Substitutions in a nanobody modelled against an ArsR family regulator

The starting design was a 113-residue nanobody, modelled against a helical patch and neighbouring loop of an ArsR family transcriptional regulator from Actinomycetes. All structures and binding outcomes here were computed, and none was measured.

Target sequence: MATYQSGDVWGALADGTRRAIVERLAHGPSAVGELARDLPVSRPAVSQHLKVLKSAGLVRDRAAGTRRVYQLDPTGLQALRADLDRFWAQALTGYAQKIDEAKGES

Starting nanobody: QVQLQESGGGLVQPGGSLRLSCAASGTLVGSHMMGWYRQAPGKERELVASITSLGETFYAESVEGRFTISRDNVKNTLYLQMNSLKPEDTAMYYCRDKKYDSWGQGTQVTVSS

Computed backbone of the complex, before any changes:
């Protein structure tokens, strides 16, 4: 059974159009029609990209009157940030270990 | 207060080139998604090109390969290089800051033989 993982977020962001959609939603919530006017992508294609982003936990939607409005999902963004923080911590640990090894040789 | 001021429009023959400029104040062209739009008489305003904060560019099918969106973050200016112009490109061209939903006054591009 497939589960949400950080790899799903990175895979969803590998596409340039999906990155543009995420940036547009970072400016504020938006409906599919507005996104399709802000990018040279058909409404059906925007909807498909949003499904991928939603299943990756990067966006969520709600009804607002007669429209469906999309916005960034804090949960997916926090998971992405956590992945980057882990990579950073791992890199710093490796760097500190190299410094300690150099000093111990003296 | 965001202010956008387009310039560089004019009359040009088919096959010619123009470069549009959009000078920005109150916003940074490199920090947000920016775009060029156009509106021909009797038609709806349409997207021509977009550029993301990461520098990725997107073009309407009708202009891809002929137009190039770019920016200069030092001058805080957005550009649209238009090559191989066609009569169909005749329109008022607008710069837009997509975060603040701000528009310029427009600059007219007329392509006629």
């Amino acid at each position: 059974m497939a589960t949400y993982q950080s790899g799903d977020v990175w895979g969803a962001l590998a596409d340039g159009t999906r990155r543009a959609i995420v940036e547009r939603l970072a400016h504020g919530p938006s409906a599919v029609g507005e996104l399709a006017r802000d990018l040279p992508v058909s409404r059906p294609a925007v909807s498909q990209h949003l499904k991928v982003l939603k299943s990756a936990g990067l966006v969520r939607d709600r009804a607002a009157g007669t429209r469906r409005v999309y916005q960034l999902d804090p949960t997916g963004l926090q998971a992405l940030r956590a992945d980057l923080d882990r990579f950073w911590a791992q890199a710093l640990t490796g760097y500190a270990q190299k410094i300690d090894e150099a000093k111990g040789e003296s | 207060q965001v202010q956008l001021q387009e310039s560089g429009g004019g009359l040009v023959q088919p096959g010619g080139s123009l470069r549009l400029s959009c000078a920005a104040s109150g916003t940074l062209v490199g920090s947000h998604m920016m775009g060029w739009y156009r509106q021909a008489p009797g038609k709806e305003r349409e997207l021509v090109a977009s550029i993301t904060s990461l520098g990725e560019t997107f073009y309407a099918e009708s202009v891809e390969g002929r137009f190039t969106i770019s920016r200069d973050n030092v001058k805080n200016t957005l550009y649209l290089q238009m090559n191989s112009l066609k009569p169909e490109d005749t329109a008022m061209y607008y710069c837009r800051d997509k975060k603040y939903d701000s528009w310029g006054q427009g600059t007219q591009v007329t392509v006629s033989s």

Numbering runs sequentially along each chain. The nanobody's CDR1 lay against target His27, with its Met33 also reaching target Ala20, Glu23 and Arg24. CDR2 stretched from target Gly16 to Glu23 and across to the loop, while CDR3 met target His27 and Asp38. From the framework, Tyr37 hydrogen-bonded to target Asp38, and Leu47 rested on target Asp38, Leu39 and Pro40. This design was the first lead, and every substitution below was made in the nanobody.

1. Y59K/R96L/K98F changed Tyr59 in CDR2, which grazed target Pro40, and Arg96 and Lys98 in CDR3. Arg96 formed a salt bridge with target Asp38, while Lys98 packed against that residue and hydrogen-bonded to its backbone. With these substitutions installed, the nanobody was predicted to be a far inferior binder. No reliable pose emerged. Removing both positive charges beside the aspartate was a plausible cause.

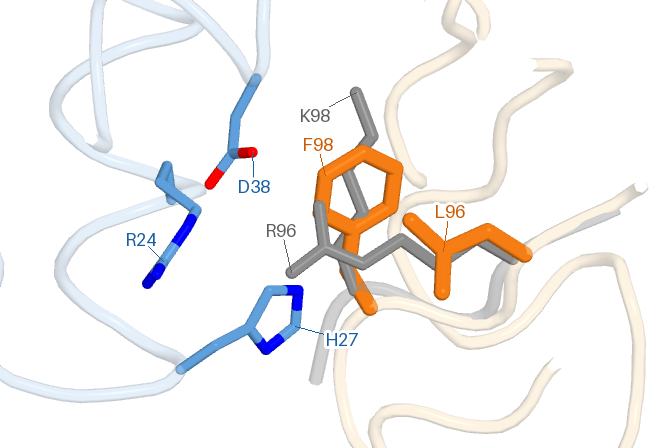
K98F and R96L near target Arg24, His27 and Asp38, with old side chains gray, new ones orange and target residues blue. In every panel, a dashed line is a polar contact in that particular model; the description keeps to bonds found in a majority of the models.

2. S53H/E56Y/K99A replaced Ser53, which hydrogen-bonded to target Glu23 through backbone and side chain, Glu56, which paired with target Arg19, and Lys99, which lay against target His27. Predicted binding was much worse than that of the current lead. The candidate could not be placed with confidence. Tyrosine cannot form the glutamate's salt bridge, but any of the three changes could have contributed.

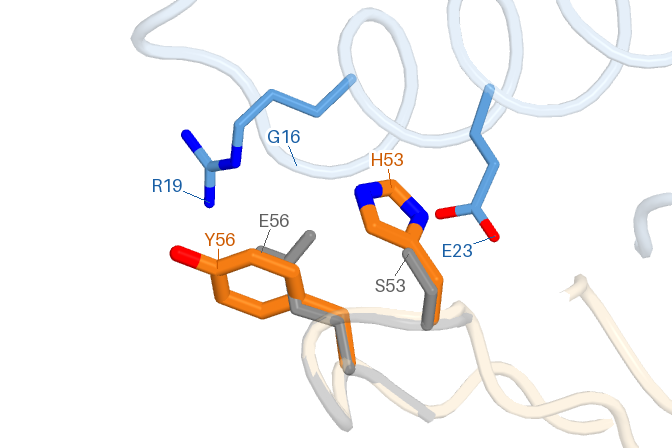
E56Y and S53H, laid onto the earlier design's pose, with target Gly16, Arg19 and Glu23.

3. Y59H alone altered the tyrosine that brushed target Pro40. The variant seemed, in the model, to bind about as strongly as the current lead, which was kept. Histidine made the same glancing contact, suggesting that this position contributed little.

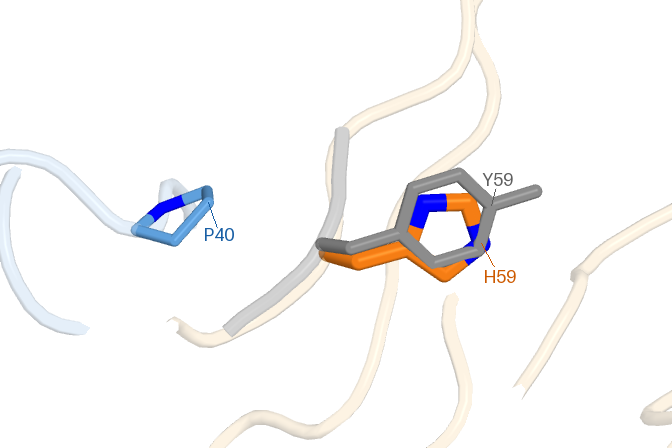
Y59H beside target Pro40.

4. S50V/Y59H/R96K combined that histidine with substitutions at CDR2's Ser50, which hydrogen-bonded to the backbone of target Asp38, and Arg96, the salt-bridge partner of the same aspartate. The candidate was predicted to be a superior binder and became the current lead. Val50 lightly touched target Asp38, Leu39 and Pro40, and His59 still grazed the proline. Lys96 made no lasting contact, but Lys98 took over the salt bridge. Valine may have suited the loop's nonpolar surface, although its effect could not be separated from that of R96K.

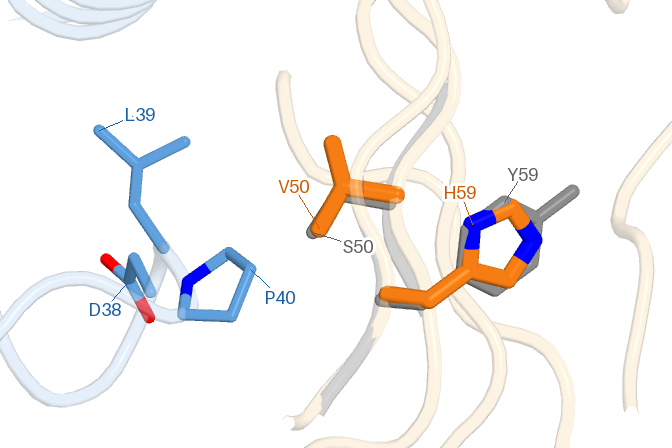
S50V and Y59H with target Asp38, Leu39 and Pro40.

5. H32Q/F58V/H59F changed His32, now only skimming target Glu23 and His27, Phe58, which covered target Gly16, Thr17, Ala20 and Pro40, and His59, at the edge of that proline. Computed binding was worse than that of the current lead. Gln32 had no stable contact, Phe59 remained peripheral, and Val58 reached only target Pro40. Val50 settled onto the loop and Thr52 gained a hydrogen bond to target Glu23, but Met33 lost its bond to that glutamate and Lys99 left target His27. Valine was probably too small to replace the ring at 58.

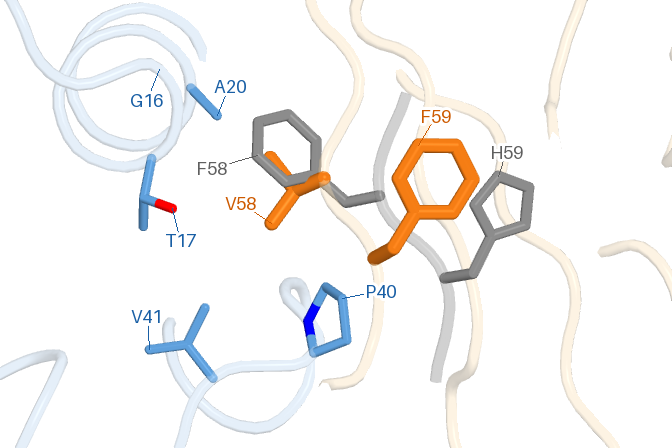
F58V and H59F with target Gly16, Thr17, Ala20, Pro40 and Val41.

6. S53E/F58A/K98D replaced the serine bonded to target Glu23, the phenylalanine spanning helix and loop, and the lysine paired with target Asp38. The variant was predicted to bind far less strongly than the current lead. It had no dependable pose. Both new acids would have faced acidic target residues, so repulsion may have compounded the loss of the ring.

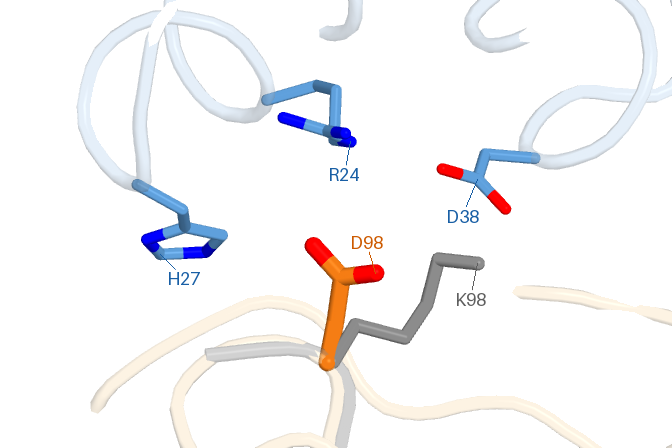
K98D, laid onto the earlier design's pose, with target Arg24, His27 and Asp38.

7. E56Y/H59L/K98N altered Glu56 and Lys98, which formed salt bridges with target Arg19 and Asp38 respectively, and His59, next to target Pro40. With these in place, the nanobody was expected to be a much poorer binder. Its position on the target was uncertain, perhaps because neutral side chains had replaced both charged partners at once.

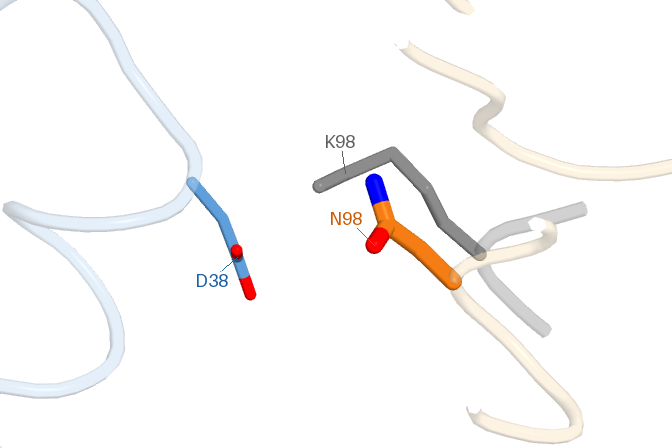
K98N near target Asp38.

8. T52Y enlarged the CDR2 threonine that sat against target Ala20. Predicted binding fell far below that of the current lead, and no convincing pose was found. This substitution stood alone, and the likeliest explanation was that tyrosine did not fit so close to the target helix.

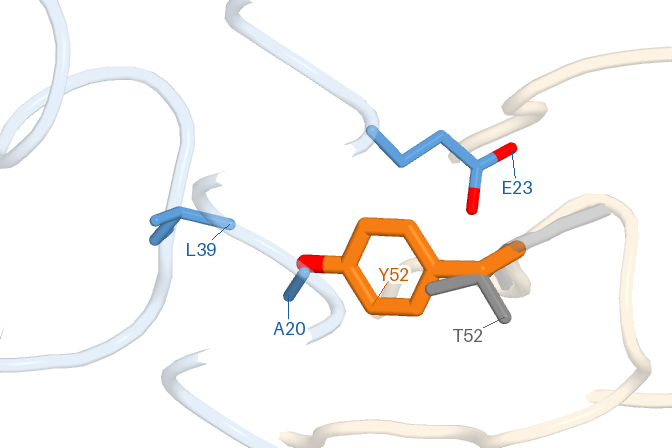
T52Y with target Ala20, Glu23 and Leu39.

9. S53D/F58W/K99R changed Ser53 at target Glu23, Phe58 over the patch from target Gly16 to Ala20 and Pro40, and Lys99 at target His27. The variant appeared, by prediction, to bind much less strongly than the current lead. The model gave no trustworthy placement. Aspartate may have repelled the glutamate, or tryptophan may have crowded the patch.

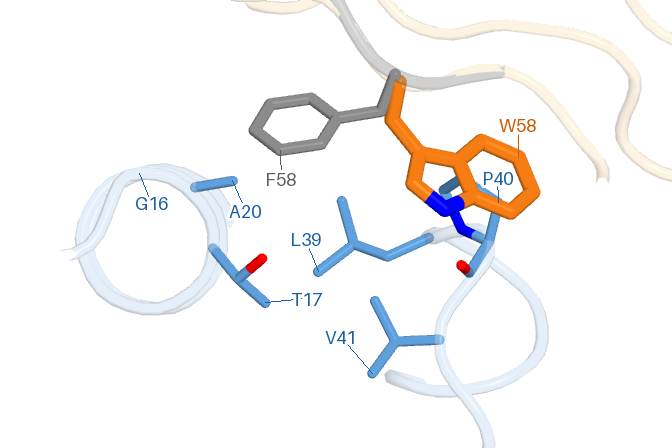
F58W, laid onto the earlier design's pose, with target Gly16, Thr17, Ala20, Leu39, Pro40 and Val41.

10. L54I exchanged a CDR2 leucine that only skirted target Arg19 and Glu23. The candidate was predicted to be an equivalent binder, and the current lead stayed. Isoleucine touched the same residues just as lightly, so the branching of this side chain apparently mattered little.

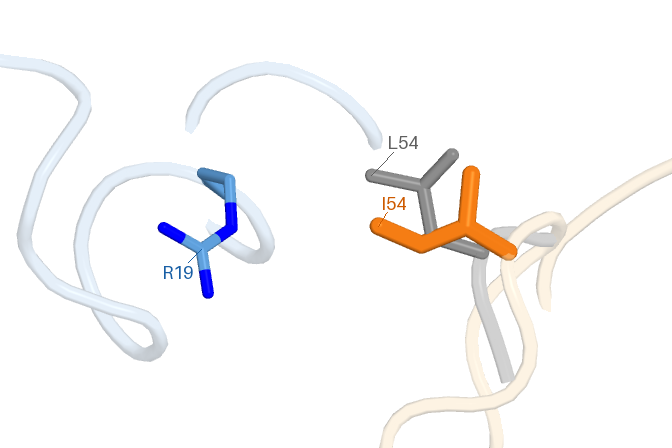
L54I beside target Arg19.

11. K98I replaced the lysine that held target Asp38 through packing, a backbone hydrogen bond and a salt bridge. Computed binding was far better than that of the current lead, and this candidate took its place. Ile98 kept only the packing, while Lys96 picked up the salt bridge and Met33 drew away from target Ala20. The two CDR3 positions may have worked better with separate jobs, one supplying charge and the other a compact nonpolar surface. Removing a lysine beside an aspartate could pay off, it seemed, when a neighbour was available to take over.

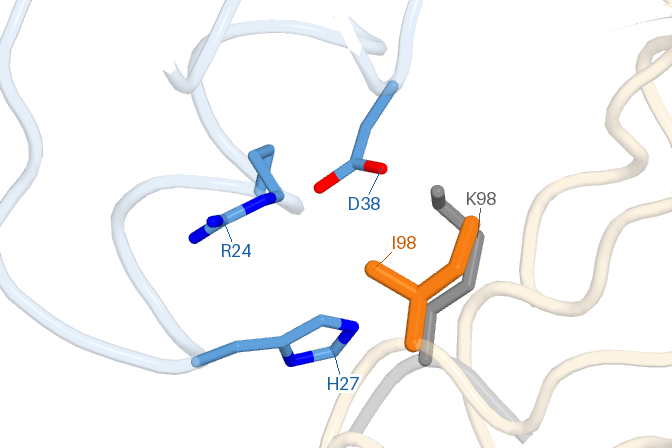
K98I with target Arg24, His27 and Asp38.

12. L54R/E56L/F58T changed Leu54, now just brushing target Glu23, Glu56, paired with target Arg19, and Phe58, lying across target Gly16, Thr17, Ala20 and Pro40. The variant was modelled as binding far less strongly than the current lead. No credible pose remained. Losing the acid and the ring together probably left CDR2 with too little grip.

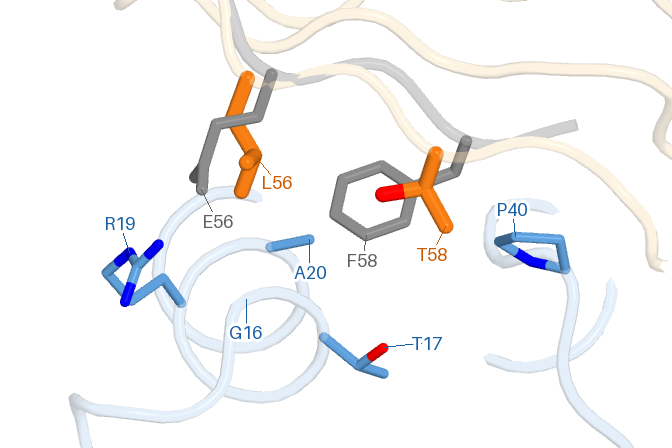
F58T and E56L with target Gly16, Thr17, Arg19, Ala20 and Pro40.

13. S53N lengthened the serine whose backbone and hydroxyl both bonded to target Glu23. With asparagine installed, the nanobody was predicted to be an inferior binder. Asn53 kept the backbone bond and packed against the glutamate, but its side chain made no hydrogen bond. Serine's short reach and hydroxyl together seemed to fit this site better.

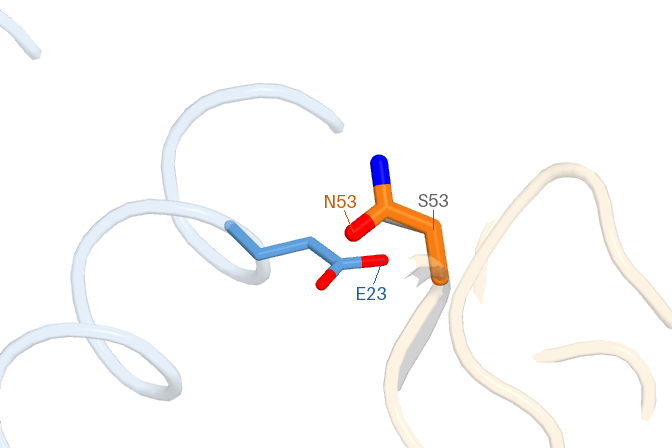
S53N beside target Glu23.

14. H59L replaced the histidine on the fringe of target Pro40. Predicted binding was on par with that of the current lead, which was retained. Leucine made the same slight contact as histidine and tyrosine, again pointing to a tolerant position.

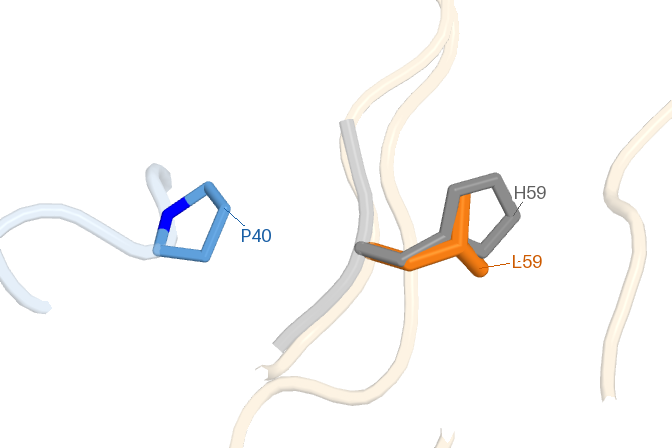
H59L beside target Pro40.

15. T52V/S53A/I98V altered Thr52 on target Ala20, Ser53 at target Glu23 and Ile98 against target Asp38. In the prediction, the variant bound less strongly than the current lead. Val52 packed against target Ala20 and Glu23, Val98 still met the aspartate, and Ala53 kept only the backbone bond. Met33 regained target Ala20 but stopped packing on target His27. The missing serine hydroxyl was a reasonable suspect, though either valine could have shared the blame.

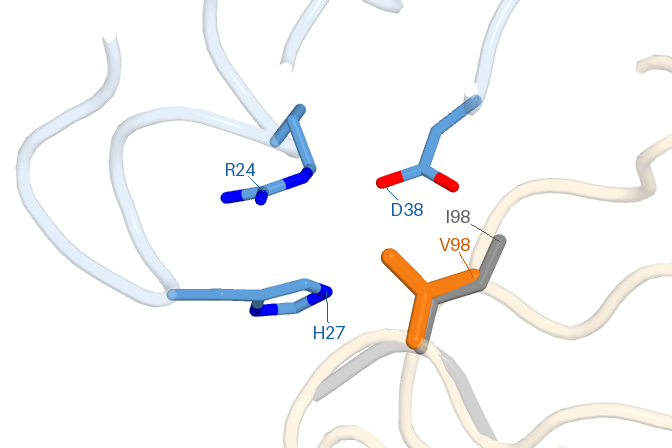
I98V with target Arg24, His27 and Asp38.

16. S53H/L54V/K99R changed Ser53, bonded to target Glu23, Leu54, which grazed that glutamate, and Lys99, which rested on target His27. The candidate was expected to be a far weaker binder than the current lead. Yet His53 kept both kinds of hydrogen bond and added packing, and Arg99 still met target His27. Val54 had no persistent contact, and the nanobody's His32 no longer packed on target His27. These modest changes did not explain so large a drop.

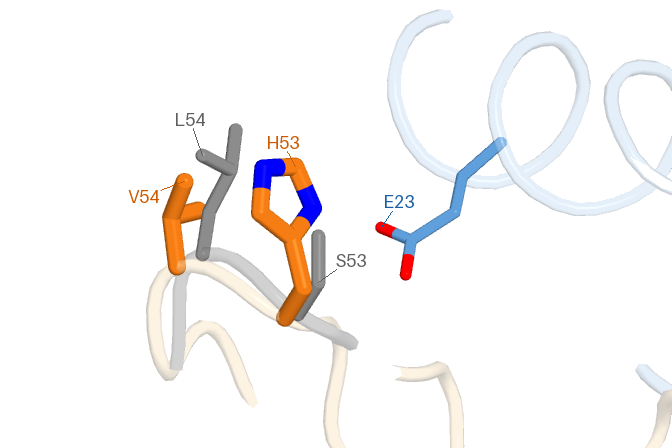
S53H and L54V near target Glu23.

The best design overall was candidate 11, carrying S50V/Y59H/R96K/K98I. It was predicted to bind far better than the starting nanobody, with moderate confidence in its modelled interface.

Final nanobody: QVQLQESGGGLVQPGGSLRLSCAASGTLVGSHMMGWYRQAPGKERELVAVITSLGETFHAESVEGRFTISRDNVKNTLYLQMNSLKPEDTAMYYCKDIKYDSWGQGTQVTVSS

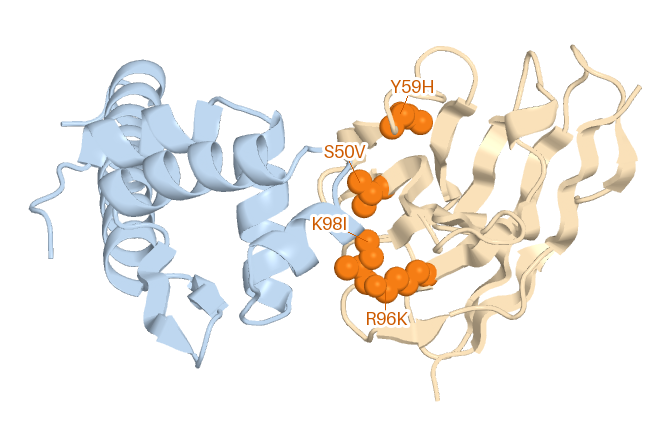
The whole final complex, with the target pale blue, the nanobody pale orange and side chains that differ from the start as orange spheres.

For this target, the predictions favored a positive charge and a nonpolar neighbour at target Asp38, supplied by the nanobody's Lys96 and Ile98, with support from Tyr37 and Leu47. Along the helix, they favored a compact Thr52 against target Ala20 and a small hydroxyl-bearing Ser53 at target Glu23. The best design also kept an acidic Glu56 opposite target Arg19, an aromatic Phe58 between helix and loop, and His32, Met33 and Lys99 around target His27. Val50 was carried forward without being tested alone, while position 54 accepted isoleucine and position 59 accepted histidine or leucine.

The clearest changes to avoid were a bulky tyrosine at 52 and asparagine at 53. The predictions also argued against placing acids opposite target Glu23 or Asp38, leaving that aspartate without a positive partner, or replacing Glu56 or Phe58, although these warnings all came from candidates with several substitutions.